The binder covers a patch of the antibiotic biosynthesis monooxygenase from Gaiella occulta where helices lie beside beta strands. Much of this surface is nonpolar, with several alanines, a proline, a phenylalanine and a methionine, though it also includes acidic side chains.

Target sequence: MQALEMARFRVAPERVTEMREKRKVALEALRGEFPGLVSEQLVRLDERTWMDLIVWDTRETADTAAERAPQIPEAAAYFGALDEVVAMEHGEVVHSG

The starting design is a 74-residue minibinder that meets this surface with its second helix.

Starting sequence: SEEEREIRRLVEEIERLLEEYVERLRRAGAGGEEIQAAKDTAGAFKMQIARAKSDPDPVRALRRVLRDAEALLD

Here is the predicted structure of the unmutated complex.
Amino acid sequence: MQALEMARFRVAPERVTEMREKRKVALEALRGEFPGLVSEQLVRLDERTWMDLIVWDTRETADTAAERAPQIPEAAAYFGALDEVVAMEHGEVVHSG
Amino acid sequence: SEEEREIRRLVEEIERLLEEYVERLRRAGAGGEEIQAAKDTAGAFKMQIARAKSDPDPVRALRRVLRDAEALLD
Repeated sequence: MQALEMARFRVAPERVTEMREKRKVALEALRGEFPGLVSEQLVRLDERTWMDLIVWDTRETADTAAERAPQIPEAAAYFGALDEVVAMEHGEVVHSG
Repeated sequence: SEEEREIRRLVEEIERLLEEYVERLRRAGAGGEEIQAAKDTAGAFKMQIARAKSDPDPVRALRRVLRDAEALLD
């Protein structure tokens, strides 16, 4: 059953371009490392608050990716560009339309 | 609560170790690329802390993150 990764973070408006560039590079690396990355969406909630929504093929893949991310240089660079990580949660996808 | 205080203590200790990790490399004369990689690693722990705080047992999860941070200094 698919899993949804929900990461809510903050970044200053002047750093948004850097964040988005690093996110693009990080996603390329993560897709290469984890074929189970199904889809990704980046959502802006307000001027400084964003949400990263990633669908993984299984919870096991989602957990493995989260555990290994600090050792993937591109992923670490993306996370390092964030001012604050407010929350990171996983949920089970019980329906998709 | 006692759990909330323990969570704060664990987060503060993890953050202290991450700062020490970067600073140790600076004192050793590490180059700019190595320093940036260390800062990136420390930044990635922000995500690990957030994930641990959302765990059903946050104290246990944060103790695991603390162990991982301690390993950086070994």

Every structure and binding outcome here comes from computation, not from experiment. Each mutant is made from the best design so far, called the template, and compared with it. All mutations are in the binder.

## Mutant 1: A44P

Does A44P deserve priority when choosing binders to make?

Prediction: No, binding falls. Binder A44, in helix 2, rests against target P70 and A76. Proline keeps both and adds F79, but binder D40 loses target A76, and binder Q48 loses target P70 and its hydrogen bond to the A66 backbone. Proline probably distorts the helix.

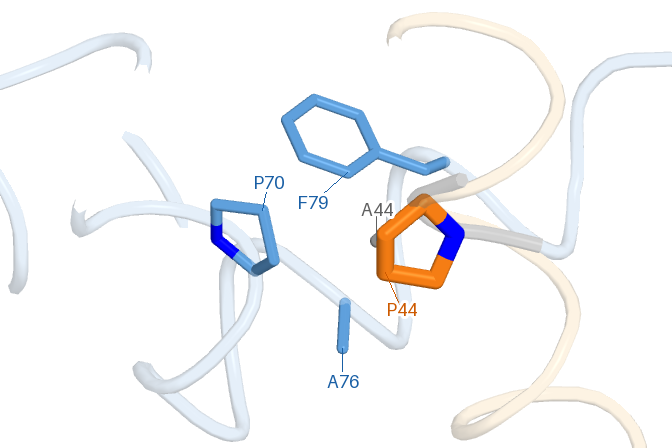
A44P beside target P70, A76 and F79, with the old side chain gray, the new one orange and target residues blue. The close-ups each come from a single predicted structure, whose polar contacts are dashed; the text counts only contacts that most of the models share.

## Mutant 2: A44E

Does A44E hurt binding?

Prediction: Yes, it does. Glutamate keeps target P70 but loses A76, and the binder shifts, its M47 trading target V85 and M88 for A69, P70 and A75. A longer, charged side chain seems ill suited to this nonpolar spot.

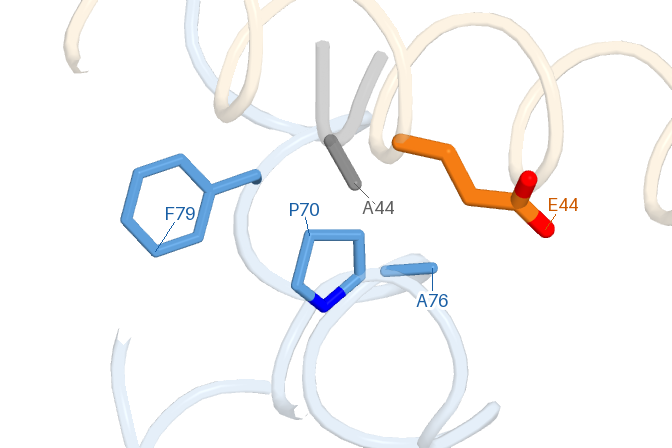
A44E with target P70, A76 and F79.

## Mutant 3: A50R

Does the A50R mutant bind more tightly than the template?

Prediction: No, far less tightly. Binder A50, in helix 2, lies against target strand residues V85 and A87. With arginine, the binder cannot be placed reliably. Crowding or buried charge is plausible, but there are no new contacts to confirm either.

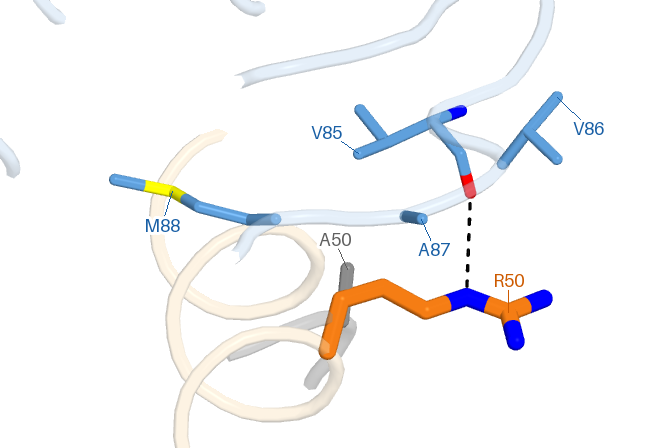
A50R with target V85, V86, A87 and M88.

## Mutant 4: M47I

What does M47I do to binding?

Prediction: Binding weakens. From helix 2, binder M47 reaches target A7, F79, V85 and M88. Isoleucine retains only F79 and V85, and binder Q48 lets go of target A66 and P70. The shorter, branched side chain apparently lacks methionine's reach.

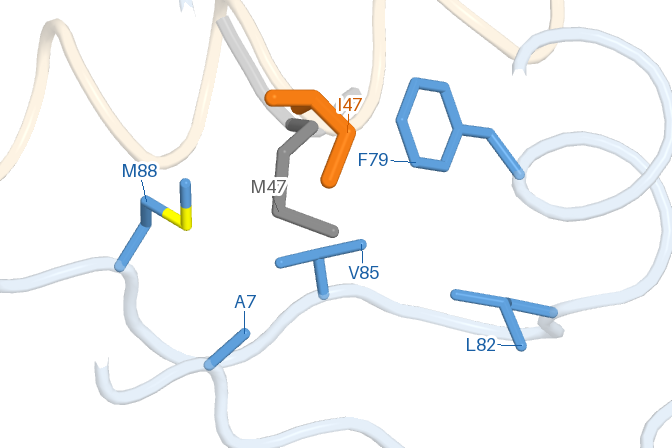
M47I among target A7, F79, L82, V85 and M88.

## Mutant 5: A44F and A50K

Is the mutant with A44F and A50K a stronger or weaker binder than the template?

Prediction: A far weaker one. The alanines touch target P70 and A76, and V85 and A87, respectively; the mutant has no dependable bound arrangement. Both mutations add bulk where space may be tight, and neither can be singled out.

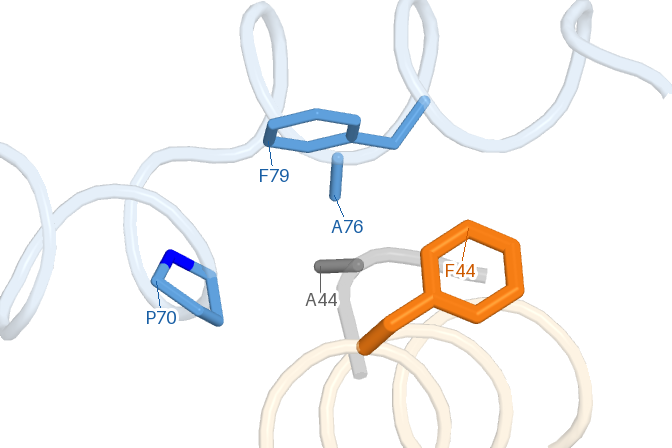
A44F with target P70, A76 and F79.

## Mutant 6: Q48I

What binding outcome is expected from Q48I?

Prediction: Likely comparable to the template, which stays. Binder Q48, in helix 2, touches target P70 and hydrogen-bonds to the A66 backbone; isoleucine keeps only P70. Binder M47 gains target A69, P70 and A75, while binder D40 and A44 lose target A76, and D40 also loses A77. These changes may cancel.

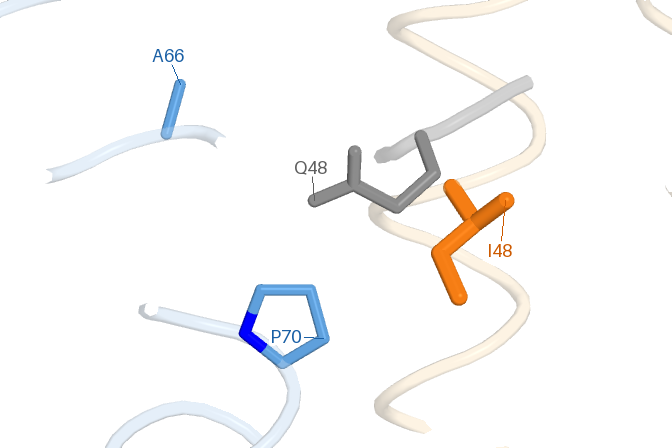
Q48I beside target A66 and P70.

## Mutant 7: M47F

Should M47F be a priority to make?

Prediction: No, binding drops. Phenylalanine holds target F79 and M88 but gives up A7 and V85. Binder A44 and R51 also lose target A76 and M88, respectively. As with isoleucine, being hydrophobic seems insufficient: a rigid ring cannot follow the surface as methionine can.

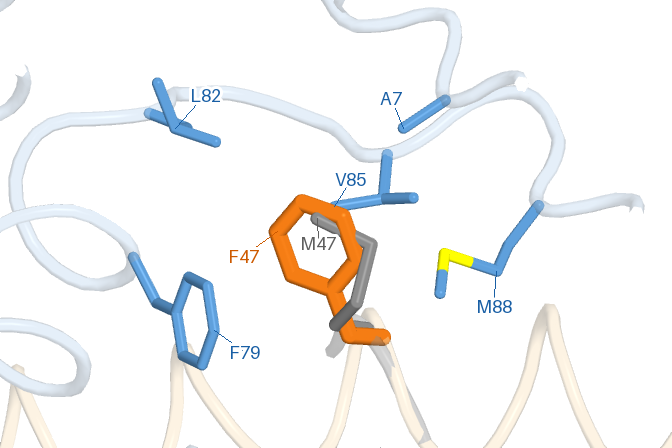
M47F among target A7, F79, L82, V85 and M88.

## Mutant 8: A44L and A50T

Do A44L and A50T together harm binding?

Prediction: Yes, severely. The alanines' fit against target P70, A76, V85 and A87 gives way to a complex too uncertain to interpret. Even moderate enlargement may be too much, though the two effects cannot be separated.

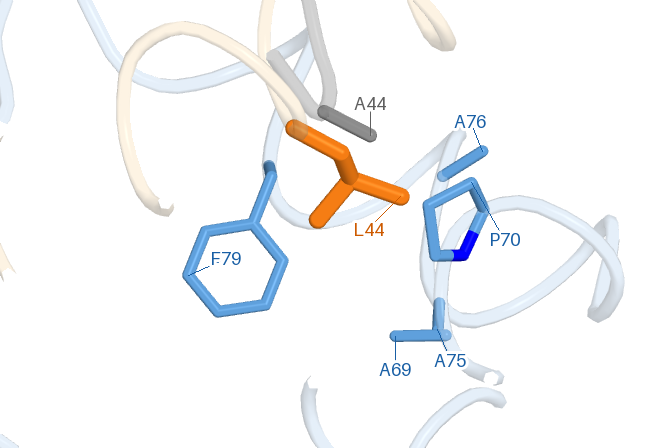
A44L with target A69, P70, A75, A76 and F79.

## Mutant 9: D68M

Does D68M give tighter binding than the template?

Prediction: Yes, tighter. Binder D68, in helix 3, has no persistent target contact, whereas methionine grazes target E67 and P70. Binder K46 also gains a hydrogen bond to the target G80 backbone. Removing a negative charge near E67 may matter as much as the light packing. This mutant becomes the template.

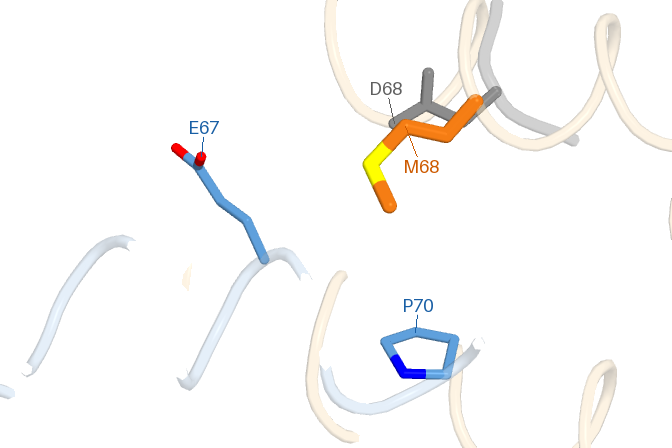
D68M near target E67 and P70.

## Mutant 10: K46L and A50M

What consequence do K46L and A50M have for binding?

Prediction: Binding becomes much weaker. Binder K46, in helix 2, hydrogen-bonds to the backbone of target G80 and L82; leucine makes no lasting contact. Methionine at 50 keeps target V85 but loses A87. Binder M47 loses target A7, and binder R51 gains target H90 but nears the like-charged R59. Either mutation could be responsible.

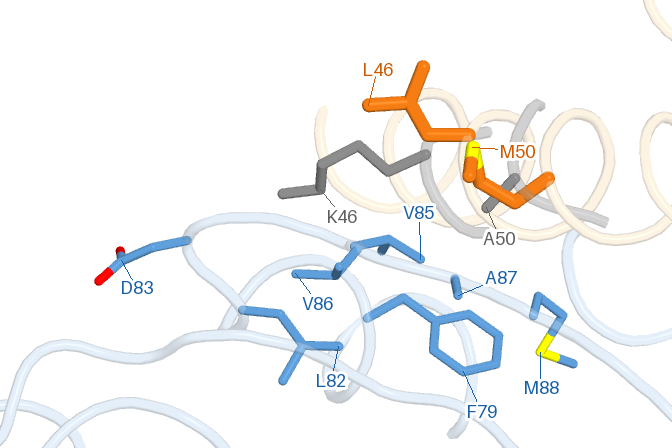
A50M and K46L with target F79, L82, D83, V85, V86, A87 and M88.

## Mutant 11: Q48L

Which better describes the Q48L mutant, stronger than the template or weaker?

Prediction: Much stronger. Leucine gives up the hydrogen bond to target A66 and stays on P70. Binder M47 gains target A66 but loses A7, binder R51 gains target D63, and binder K46 loses its backbone hydrogen bonds.

The contacts do not fully explain so large a gain. Isoleucine brings no predicted benefit on the earlier template, so leucine's shape and greater preference for helices may count. Q48L is carried forward.

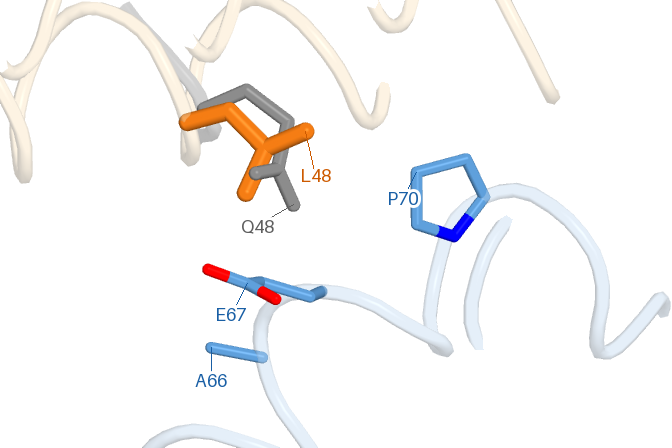
Q48L beside target A66, E67 and P70.

## Mutant 12: V11A and G43A

How is the mutant with V11A and G43A expected to bind?

Prediction: Likely better than the template. Binder position 11, in helix 1, has no regular target contact before or after. In helix 2, G43 only brushes target F79 and G80, while alanine settles against F79. Binder L48 gains target A66, binder S54 gains a hydrogen bond to the target M88 backbone, and binder A50 loses target V85.

The added methyl may fill a gap and steady the helix, but neither mutation is tested alone. Both enter the template.

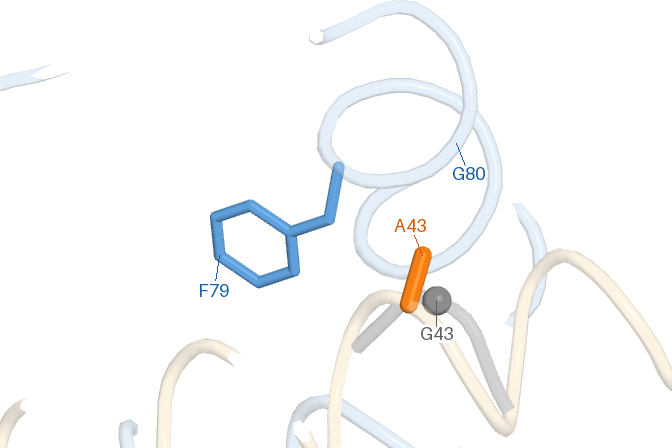
G43A beside target F79 and G80.

## Mutant 13: L48V

Is L48V worth prioritizing?

Prediction: No, binding declines. Leucine spans target A66 and P70, but valine reaches only P70, and binder R51 loses its salt bridge to target E67. Valine is probably too short for this nonpolar patch.

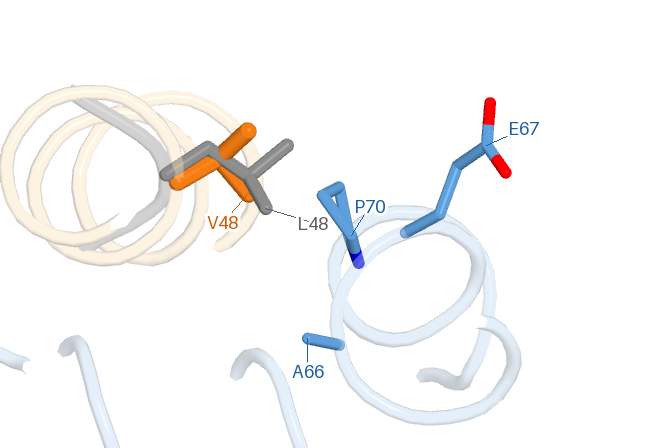
L48V with target A66, E67 and P70.

## Mutant 14: L48Q

Does the reversion L48Q hurt binding?

Prediction: Yes, binding suffers. Glutamine recovers the hydrogen bond to the target A66 backbone but forfeits leucine's packing against A66 and P70. Together with Q48L, this suggests that well-fitted nonpolar contact is worth more here than that bond.

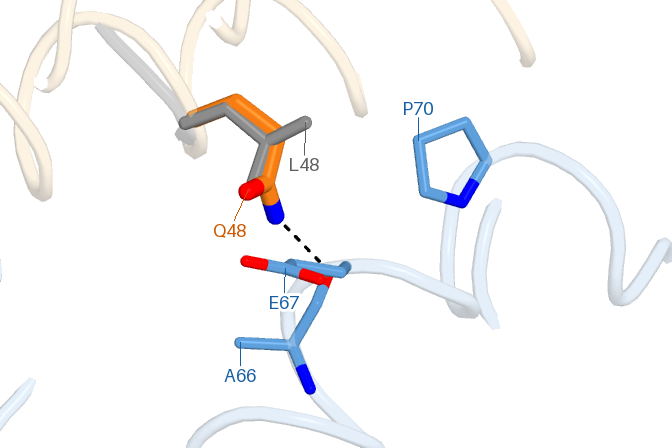
L48Q with target A66, E67 and P70.

## Mutant 15: R51K

Does the R51K mutant hold the target more tightly than the template does?

Prediction: No, about as tightly. Binder R51, in helix 2, lies against target D63, A66, M88 and H90 and forms salt bridges with D63 and E67. Lysine keeps all but the E67 bridge, and approaches the positive target R59. Either long, positive side chain seems to serve, and arginine stays.

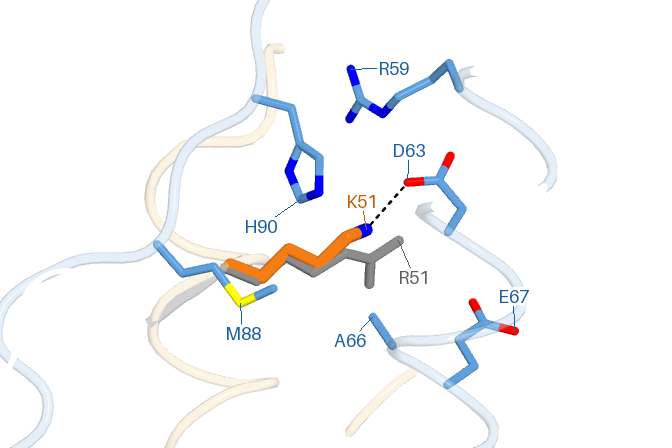
R51K among target R59, D63, A66, E67, M88 and H90.

## Mutant 16: M47T and R64Y

How do M47T and R64Y affect binding?

Prediction: Binding weakens greatly. Threonine keeps target F79 and M88 but loses A7 and V85. In helix 3, tyrosine removes binder R64's salt bridge to target E67 and finds no stable contact. The binder moves, and its R51 loses E67 too. Lost packing and lost charge pairing may both contribute.

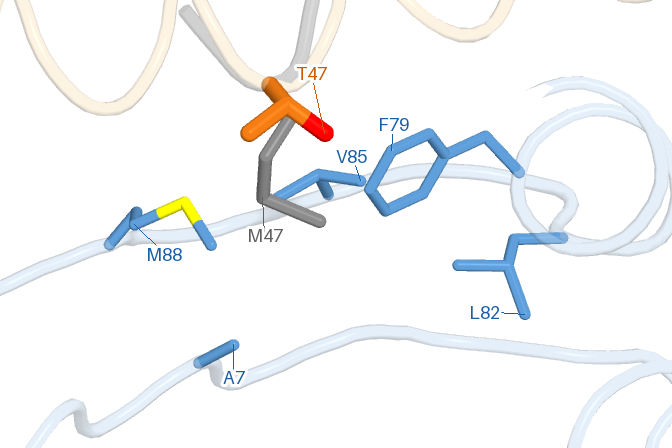
M47T among target A7, F79, L82, V85 and M88.

## Mutant 17: R51P

Does R51P make a stronger or a weaker binder?

Prediction: A much weaker one. The salt bridges to target D63 and E67 vanish, and proline meets V85, A87 and M88 as the binder repositions. Binder D40 and A43 leave target A76, A77 and F79, despite gains elsewhere at target Q71, L82 and E84. Lost charge and a disrupted helix are both likely causes.

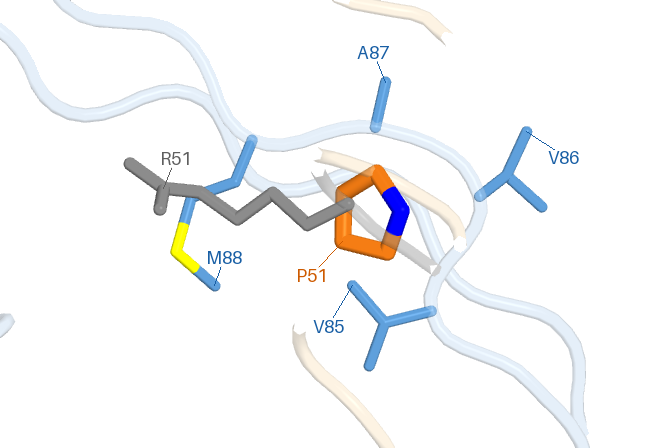
R51P near target V85, V86, A87 and M88, with the old binder laid onto the new pose.

## Mutant 18: R64K

What is the expected result of R64K relative to the template?

Prediction: Likely similar binding. Lysine preserves arginine's salt bridge to target E67, suggesting that positive charge matters more than the group carrying it. The template keeps R64.

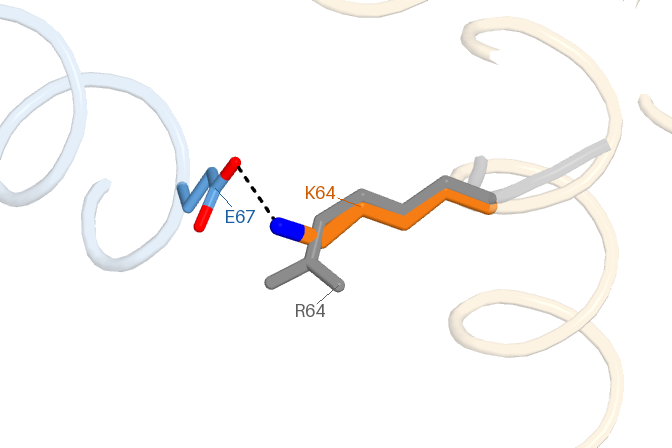
R64K beside target E67.

## Mutant 19: F45Y

Is there reason to prioritize F45Y?

Prediction: None in particular; binding is essentially unchanged. Binder F45, in helix 2, touches target P70. Tyrosine does too, and adds a hydrogen bond to Q71, which may merely replace one with water. F45 stays.

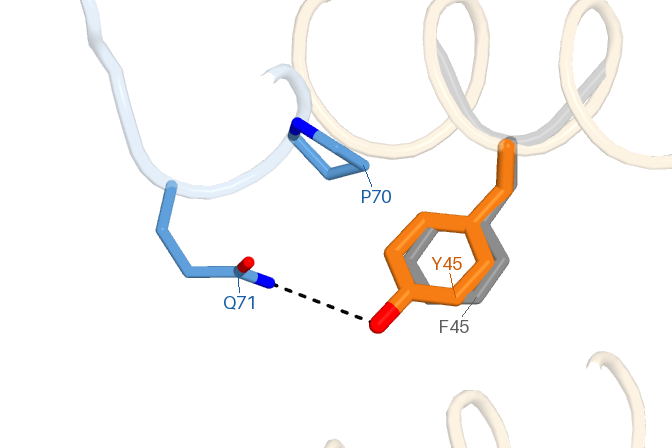
F45Y beside target P70 and Q71.

## What the target wants

The best design carries V11A, G43A, Q48L and D68M. It is predicted to bind far better than the start, and its interface is modelled with confidence.

Final sequence: SEEEREIRRLAEEIERLLEEYVERLRRAGAGGEEIQAAKDTAAAFKMLIARAKSDPDPVRALRRVLRMAEALLD

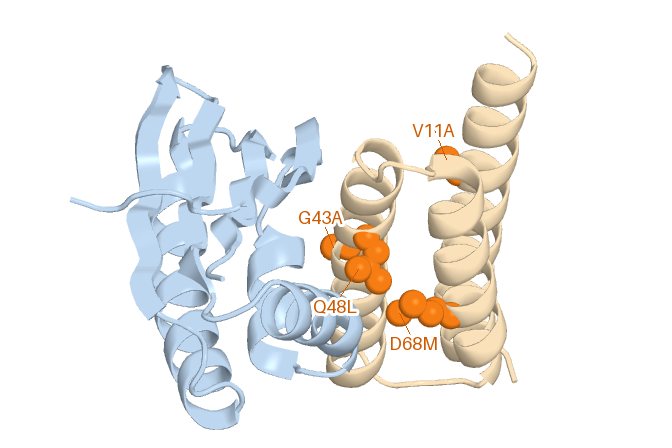
The final complex, with the target pale blue, the binder pale orange and side chains that differ from the start as orange spheres.

The predictions favor a closely fitted nonpolar face on binder helix 2. Flexible methionine at 47 reaches target A7, F79, V85 and M88, and leucine at 48 covers target A66 and P70. Alanine suits binder 44, against target P70, A76 and F79, and binder 50, against target A87. Alanine at 43 meets target F79, though its predicted benefit is seen only alongside V11A. Phenylalanine and tyrosine serve equally at 45. Binder D40, T41 and S54 add contacts but are never varied.

Near target D63 and E67, the predictions favor arginine or lysine at binder 51 and 64, and methionine over aspartate at 68. They argue against proline at 44 or 51, larger side chains at 44 or 50, branched or aromatic replacements at 47, and valine or glutamine in place of leucine at 48.